Designing a minibinder against PilT

The target is the twitching motility protein PilT from Bacteroidota, possibly a single domain of it: MSTPVFIIDTSCLTQAHRVYYPFDIAPSFWGFMEQHFIDGDFIITNKVVDEIKKGKDELASWIQSHLSSKELDCHADASIMTHYASIMSWGNNHAQYNSLAKQEFSDFENADPFIVATALEKSAVVVSQEVSAPNSQKSIKIPDVCKQFNVSHIGTFTLLRRFGFTM

We start from this 84-residue minibinder: SAEELQEKIEKAKKELGKLLVEYNKNKENYSKEDLKELIKAYKKLFKLQKEYYKLVGVTDYSNEFIIKFPIGKGKKVKVTITNQ

The predicted pose of the binder on its target:
């Protein structure tokens, strides 16, 4: 049985950096993440890399130094962009969400729909810290998009436990 | 028929996907005028989706789609697509 690929969302890395695994306290977490990006079982899209670089902090420097050559250019893949069209059609047509939520979801700088589209094409598991909000009118959340498109979604701690990560 | 309409929708999605690849390659060189083909492809897809929803009896859908397109010189074009 093939090992699944995991696509890493912005929230996974930013929350790790800001809250759980600062670089000076938990360097082993960042070594673990880097090794799995090198091995190819963790993937990251150019959209997520771009979002992180905007922070201009230690995490942005780490991404630039370690992962910029490993990012997946989701825009270059017509099959991924076809999935993106399906996701955008669904989100924009869903009466539950208000106009602002749809505008934020449809912004081409928003990594969220590209992450789900990439996961669809690659049969990957989405890793994010977003919390499902199935009745929200204000926000289209990654876990709820994943549920709609039958894409697996897990949080960071589930990922770490799956790989047996310990510090 | 529902099957014929689903086939048209899948073709429209693939066409839009190809145009999105081209747009994303060149968006820093795009003007508002250059978006015309992309906007037409979105309108075609959303019209077909509405026809499909009517055919299968779905009533919980939006009549309005809002899409933002970053283009050259740091500009964004906001397009509102209305399902009439």
């Amino acid at each position: 049985m093939s090992t699944p690929v995991f696509i890493i969302d912005t929230s996974c890395l930013t929350q790790a950096h800001r809250v759980y695994y600062p670089f000076d306290i938990a360097p082993s977490f960042w070594g673990f993440m880097e090794q799995h990006f090198i091995d190819g079982d963790f993937i990251i899209t150019n959209k997520v890399v771009d979002e992180i670089k905007k922070g201009k902090d230690e995490l942005a420097s780490w991404i630039q130094s370690h992962l910029s050559s490993k990012e997946l250019d989701c825009h270059a893949d017509a099959s991924i962009m076809t999935h993106y069209a399906s996701i955008m059609s669904w989100g924009n047509n869903h009466a539950q969400y208000n106009s602002l939520a749809k505008q934020e979801f449809s912004d081409f700088e928003n990594a969220d729909p590209f992450i789900v589209a990439t996961a669809l094409e690659k049969s990957a598991v989405v890793v994010s810290q977003e919390v499902s909000a199935p009745n929200s009118q204000k926000s289209i959340k990654i876990p709820d998009v994943c549920k709609q498109f039958n894409v697996s979604h897990i949080g960071t701690f589930t990922l770490l436990r799956r790989f047996g990560f310990t510090m | 028929s529902a099957e014929e309409l689903q086939e048209k929708i899948e073709k429209a999605k693939k066409e839009l996907g190809k145009l999105l690849v081209e747009y994303n390659k060149n968006k820093e060189n795009y003007s508002k005028e250059d978006l015309k083909e992309l906007i037409k492809a979105y309108k075609k897809l959303f019209k077909l989706q509405k026809e499909y929803y009517k055919l299968v009896g779905v009533t919980d859908y939006s009549n309005e789609f809002i899409i933002k397109f970053p283009i050259g010189k740091g500009k964004k074009v906001k397009v509102t697509i209305t399902n009439q």

The site is a largely helical stretch of the target, from H75 to E109. The binder's first helix lays L16, L20 and V21 across a mostly hydrophobic patch formed by target A78, M81, Y84 and A85. Its second helix meets a more polar region at target S89 and N93. A loop and two strands then carry the interface past target N92, K102 and Q103 to the target loop where F108 sits between the acidic D107 and E109.

All the structures and changes in binding we discuss come from computation, and none from experiment. Each variant is made from the best design so far, the working design, and is compared with it.

1. We begin with G17->N in the binder's first helix, plus F65->Y and K68->V in its first strand. Predicted binding is sharply reduced. Beforehand, G17 grazes target M81 and T82, F65 rests on target N92 and N93, and K68 lies near target Q103, S106 and F108. The variant cannot be placed reliably on the target, so we have no new contacts to read. Asparagine may crowd a spot where glycine fits, but any of the swaps could be responsible.

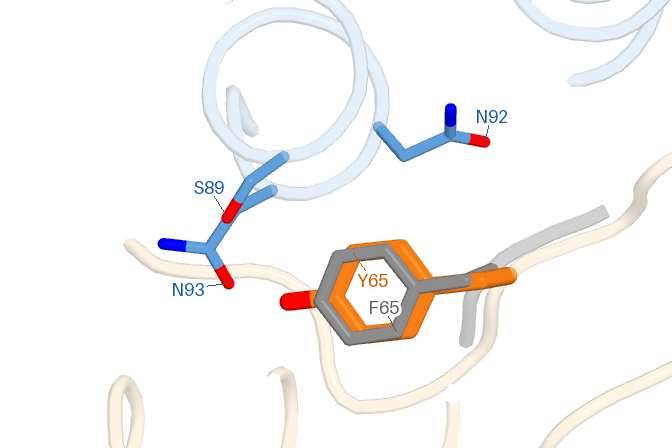
F65->Y laid onto the earlier pose near target S89, N92 and N93, with the old side chain gray, the new one orange and target residues blue. Throughout, dashed lines are the polar contacts of just the one model drawn; the discussion ignores those that don't recur across predictions.

2. Y30->K, in the loop between the binder's helices, comes out ahead in the prediction. Neither tyrosine nor lysine keeps hold of the target, so direct contact does not explain the gain. Elsewhere, binder F65 now meets target M88 and binder K68 meets target D107, while binder Y23 leaves target F108. The effect may be an indirect adjustment of the fit. K30 enters the working design.

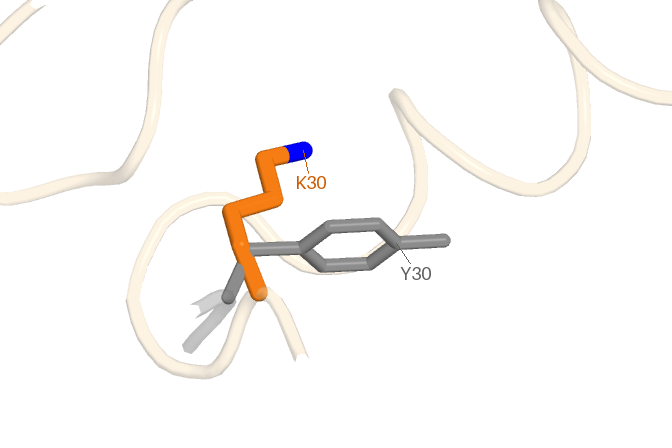
Y30->K, with no target residue near enough to draw.

3. K13->R, in the first helix, is predicted to diminish binding greatly. Lysine lies against target S86 and hydrogen-bonds to it; arginine stays against it without the bond. Binder K76 and K78 also lose their packing against target D107 and Q103, respectively. Since the charge is conserved, the broad guanidinium group may be an awkward fit here, though the contacts hardly account for so large a drop.

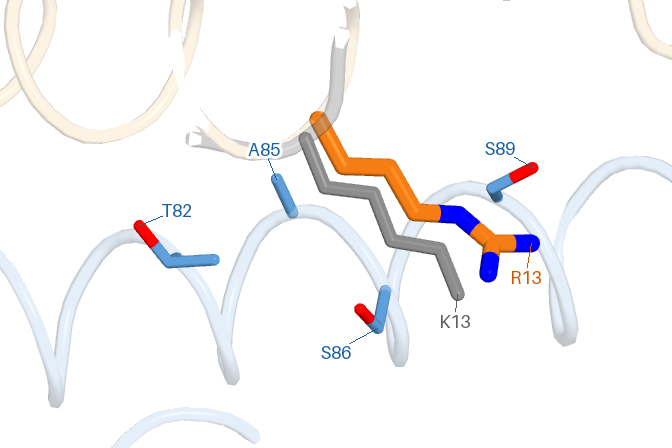
K13->R beside target T82, A85, S86 and S89.

4. This variant combines Y42->M in the second helix with I67->K and K68->E in the first strand. It comes out far behind in the prediction. Originally Y42 skims target Y84 and M88, I67 skims target S106, and K68 lies along target Q103 and D107. Afterwards, no dependable bound arrangement emerges. Glutamate could be repelled by target D107, and lysine at 67 puts a charge in place of a hydrophobic group, but we cannot separate these effects.

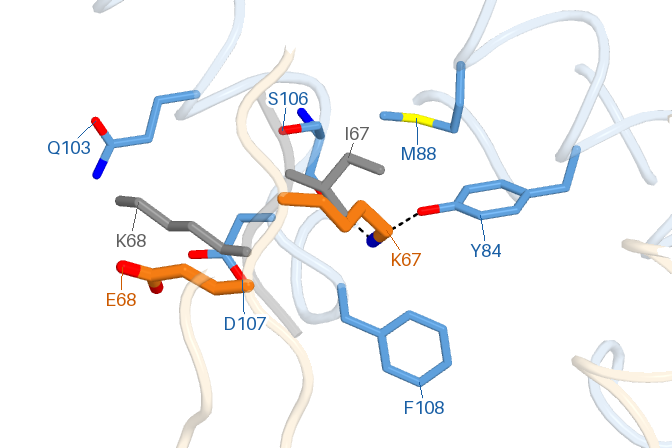
I67->K and K68->E with target Y84, M88, Q103, S106, D107 and F108.

5. With Y53->E, in the second helix, predicted binding is reduced. Tyrosine rests against target N93, whereas glutamate finds no lasting partner, and binder F46 loses touch with N93 too. The likely lesson is that position 53 contributes by staying engaged with this asparagine, which glutamate fails to do. We keep the working design as it is.

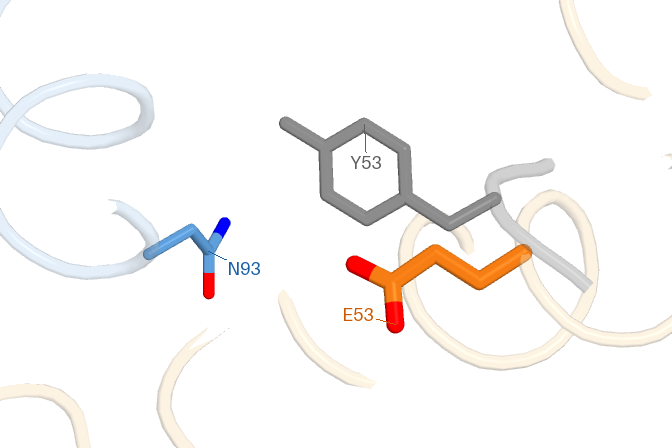
Y53->E near target N93.

6. K13->A, back in the first helix, leaves predicted binding essentially unchanged. Alanine gives up the hydrogen bond to target S86 and only brushes target T82, A85 and S86. Meanwhile, binder L45 picks up target A85 and binder Q49 picks up target N93. Lysine's bond therefore looks dispensable, and its loss alone is unlikely to explain the arginine result. The swap is not carried forward.

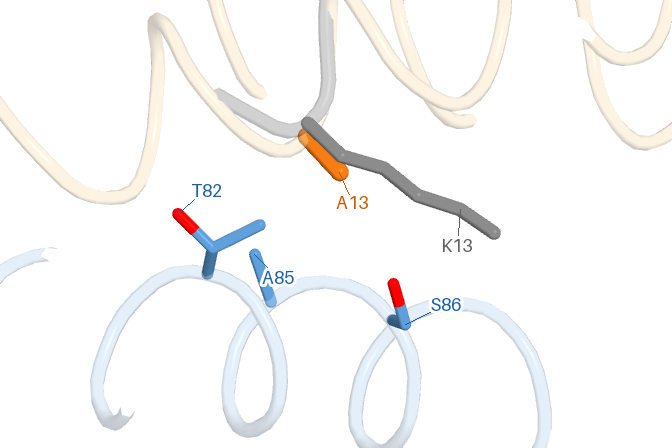
K13->A beside target T82, A85 and S86.

7. K76->T, in the second strand, comes out about level in the prediction. Lysine forms salt bridges with target D107 and E109, and threonine makes no persistent contact. However, binder K68 now forms its own salt bridge with target D107, along with a backbone hydrogen bond to target S106. A neighbouring lysine may thus cover for the missing charge. The working design retains K76.

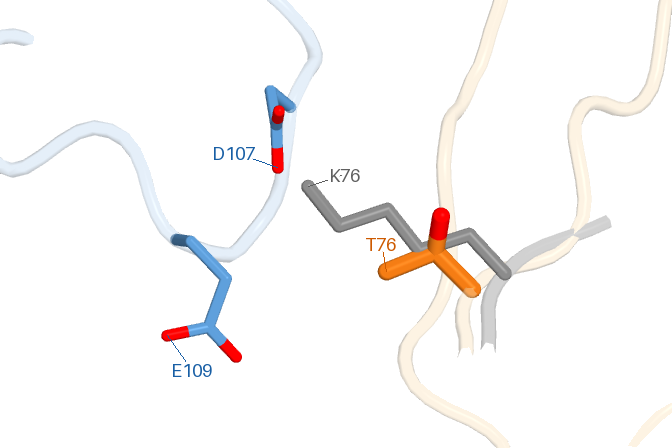
K76->T with target D107 and E109.

8. K78->E, further along that strand, is predicted to diminish binding. Lysine lies against target Q103, while glutamate scarcely reaches it, and a new contact between binder F69 and target F108 does not make up the difference. Lysine's long hydrocarbon stem may offer a packing surface that glutamate lacks. Added negative charge could also be unwelcome on a strand that approaches the target's acidic loop.

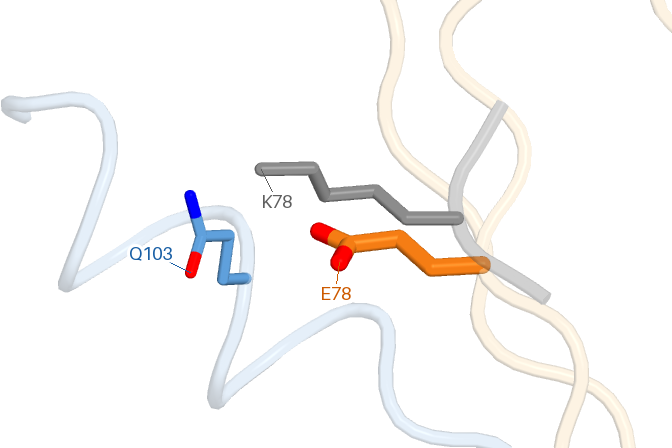
K78->E near target Q103.

9. K13->L, in the first helix, is predicted to boost binding. Leucine trades the hydrogen bond to target S86 for packing against both A85 and S86. In the second helix, binder Y42 gains contact with target M88, and binder Q49 hydrogen-bonds to target N93. We can now compare the series: a medium-sized hydrophobic side chain seems to cover this surface better than small alanine or long, charged lysine and arginine. L13 joins the working design.

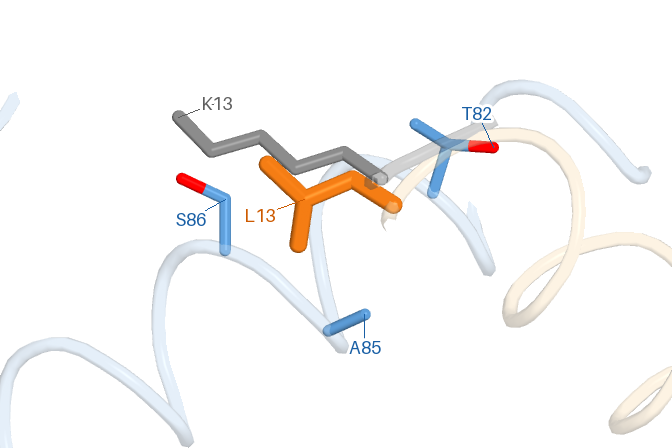
K13->L beside target T82, A85 and S86.

10. After T82->I, near the binder's C-terminus, predicted binding is much the same. Neither side chain engages the target consistently. Some packing against target M88 and F108 disappears elsewhere, without an evident cost. Extra hydrophobicity presumably has little to offer where it meets no target surface, and we leave the swap behind.

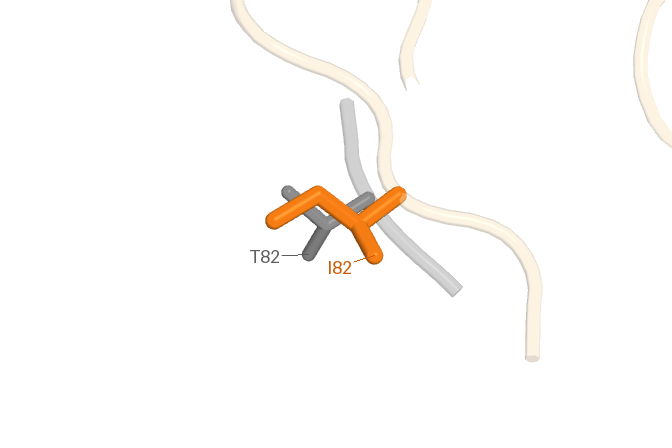
Binder T82->I, with no target residue near enough to draw.

11. Next come K14->E and N24->G in the first helix, with D60->N in the loop before the first strand. Together they make no appreciable difference to predicted binding. Position 14 stays at the fringe of target T82, and position 60 at the fringe of target N93 and A95. Glycine loses N24's hydrogen bond to target H75 and its packing against H75 and F108. Binder V21 and Y23 take up those target residues, which may compensate. None of these swaps is kept.

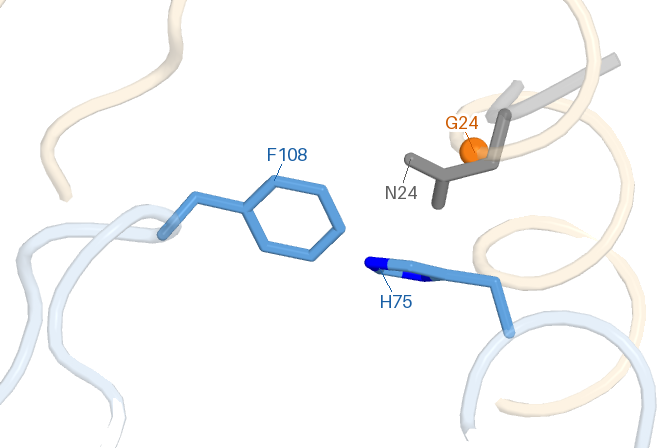
N24->G with target H75 and F108.

12. Here we have K27->Y in the loop after the first helix, Y53->N in the second helix and K78->L in the second strand. Predicted binding is improved. Where K27 only grazes target H75, tyrosine settles against target F108, a plausible pairing of aromatic rings. N53 keeps the hydrogen bond that Y53 makes to target N93 in the working design, though it loses the packing. L78 preserves the contact with target Q103, consistent with a need for hydrocarbon surface there. Binder Q49 loses its hydrogen bonds to target S89 and N93. No single swap can claim the gain, and all three go forward.

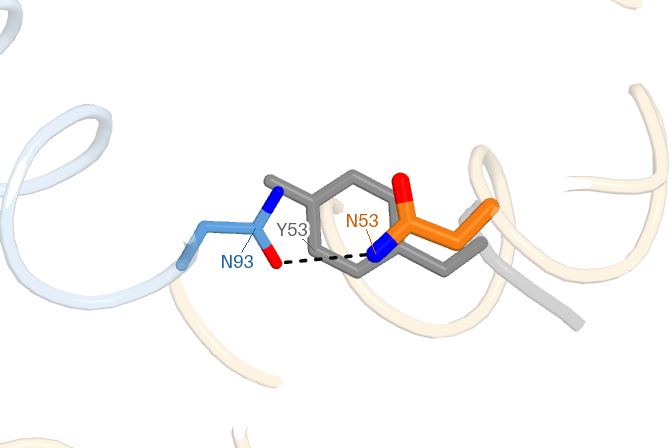
Y53->N near target N93.

13. Q84->N shortens the binder's C-terminal side chain, and predicted binding holds steady. Neither amide has a stable partner on the target, and no contacts change elsewhere. That is what we would expect of a conservative swap outside the interface. The working design keeps Q84.

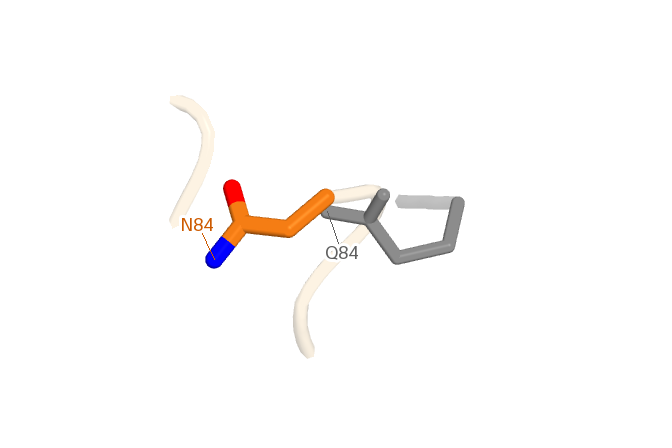
Binder Q84->N, with the old binder laid onto the new pose and no target residue near enough to draw.

14. G17->L, alone in the first helix, falls far behind in the prediction. Glycine sits just within reach of target A78, M81 and T82, and with leucine there is no trustworthy placement of the binder. The helices probably approach too closely here to admit a sizeable side chain. That would also fit variant 1, which has asparagine at this position among its other swaps.

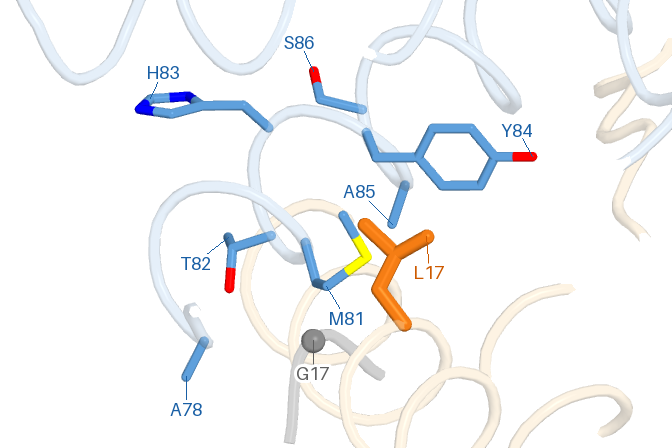
G17->L laid onto the earlier pose, with target residues including A78, M81, T82 and A85.

15. I67->S, in the first strand, reduces predicted binding. Isoleucine nestles against target M88, whereas serine merely skims target S106. Contacts also vanish farther away, including those of binder V21 with target D77 and binder Y27 with target F108. A small polar group is a poor partner for methionine, so the swap plausibly removes a hydrophobic support that helps seat the binder.

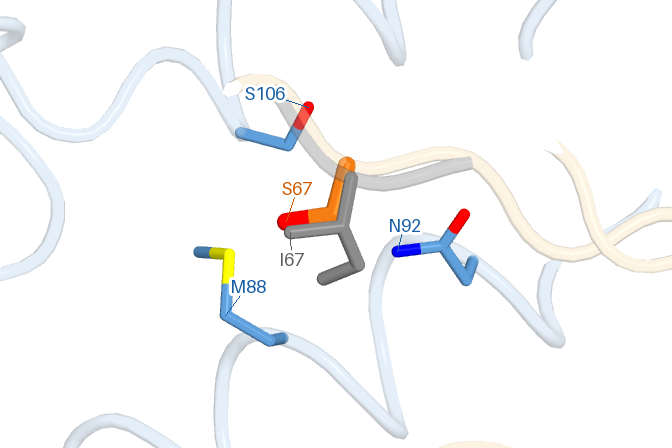
I67->S with target M88, N92 and S106.

16. The neighbouring swap I66->F comes out behind in the prediction. Both side chains lie against target S99, K102 and Q103, and the backbone hydrogen bond to target N92 survives, but the one to target S106 is lost. Binder K68 gains backbone bonds to target S106 and F108, while binder V21, N24 and Y27 lose contacts. The larger ring may shift the strand at the expense of the first helix and its loop.

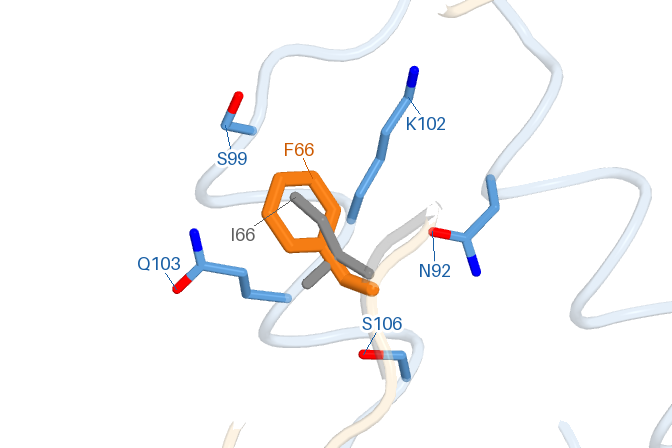
I66->F with target N92, S99, K102, Q103 and S106.

17. F69->L, also in the first strand, comes out ahead in the prediction. Neither residue maintains contact with the target in this comparison. Elsewhere, binder L20 and Y23 close in on target F108, and the backbone of binder E64 hydrogen-bonds to target K102. Losses include the salt bridge from binder K68 to target D107. The smaller side chain may let the binder settle differently, though the contacts do not establish how. We carry L69 forward.

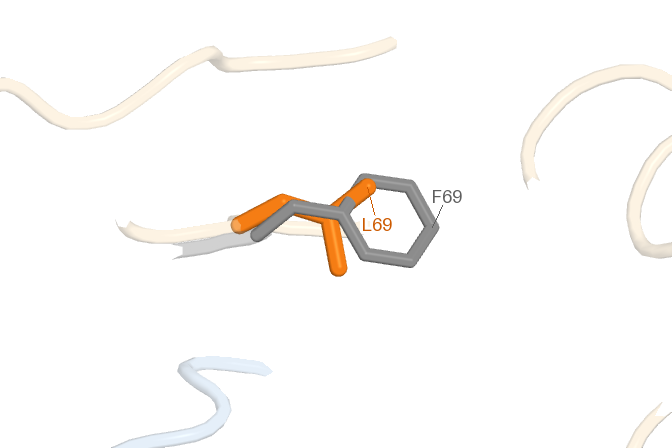
F69->L, with no target residue near enough to draw.

18. This variant joins Y61->R, in the loop before the strands, with K68->L and L78->F on the strands themselves. Predicted binding is reduced. Arginine sits more firmly against target N93 than tyrosine does, and F78 still meets target Q103. L68 retains its contact with target D107 and its backbone bond to target F108, but loses target Q103 and the bond to target S106. Binder L45 and Q49 also part from target S89 and N93. These losses may outweigh the added contact, but we cannot assign them to one swap.

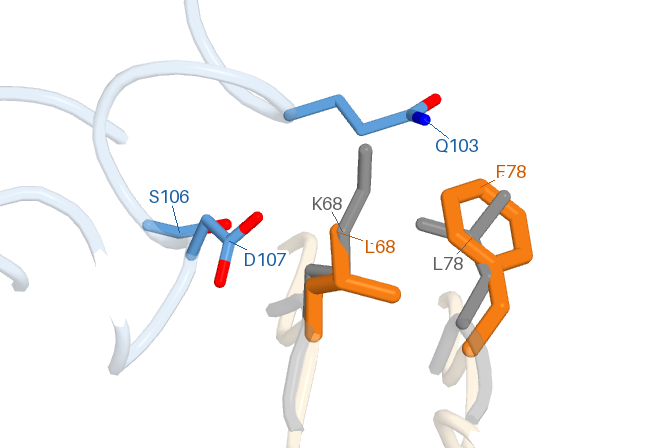
K68->L and L78->F with target Q103, S106 and D107.

The best design overall is variant 17, which comes out far ahead of the start in the prediction and has a confidently modelled interface. It carries K13->L, K27->Y, Y30->K, Y53->N, F69->L and K78->L.

Here is its sequence: SAEELQEKIEKALKELGKLLVEYNKNYENKSKEDLKELIKAYKKLFKLQKEYNKLVGVTDYSNEFIIKLPIGKGKKVLVTITNQ

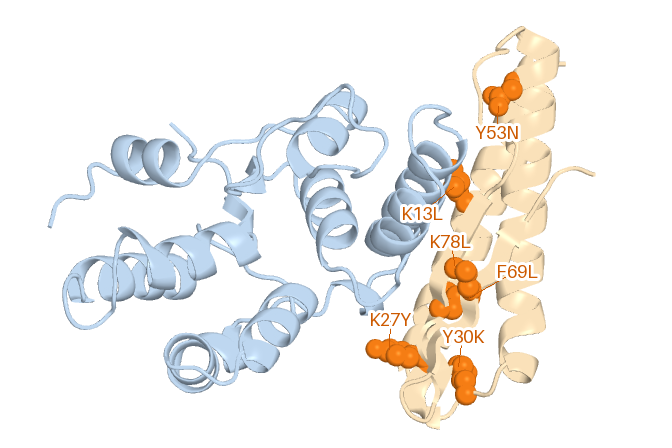
The whole final complex, with the target pale blue, the binder pale orange and side chains that differ from the start as orange spheres.

So what does this target want? Along the binder's first helix, the predictions favor a close hydrophobic fit: leucine at 13 against target A85 and S86, with L16, L20 and V21 covering the patch around target M81 and A85, and glycine leaving room at 17. In the final model, binder L20, Y23, N24 and P70 surround target F108, while binder Y27 now hydrogen-bonds to target E109.

Across the polar part of the site, they favor a neutral hydrogen-bonding residue at 53 for target N93, and a loop and strand whose backbone bonds to target N92, N93, K102, S106 and F108. Isoleucine suits binder positions 66 and 67, and leucine at 78 supplies a surface for target Q103. Lysines at 68 and 76 complement the acidic target loop, although K76 appears replaceable. Binder K30 and L69 are favored as well, despite having no steady contact.

The predictions argue against bulk at binder position 17, arginine at 13, glutamate at 53 or 78, phenylalanine at 66 and serine at 67. On the whole, they favor side chains that fit the available space and keep both helices and strands seated, more than any single salt bridge or side-chain hydrogen bond.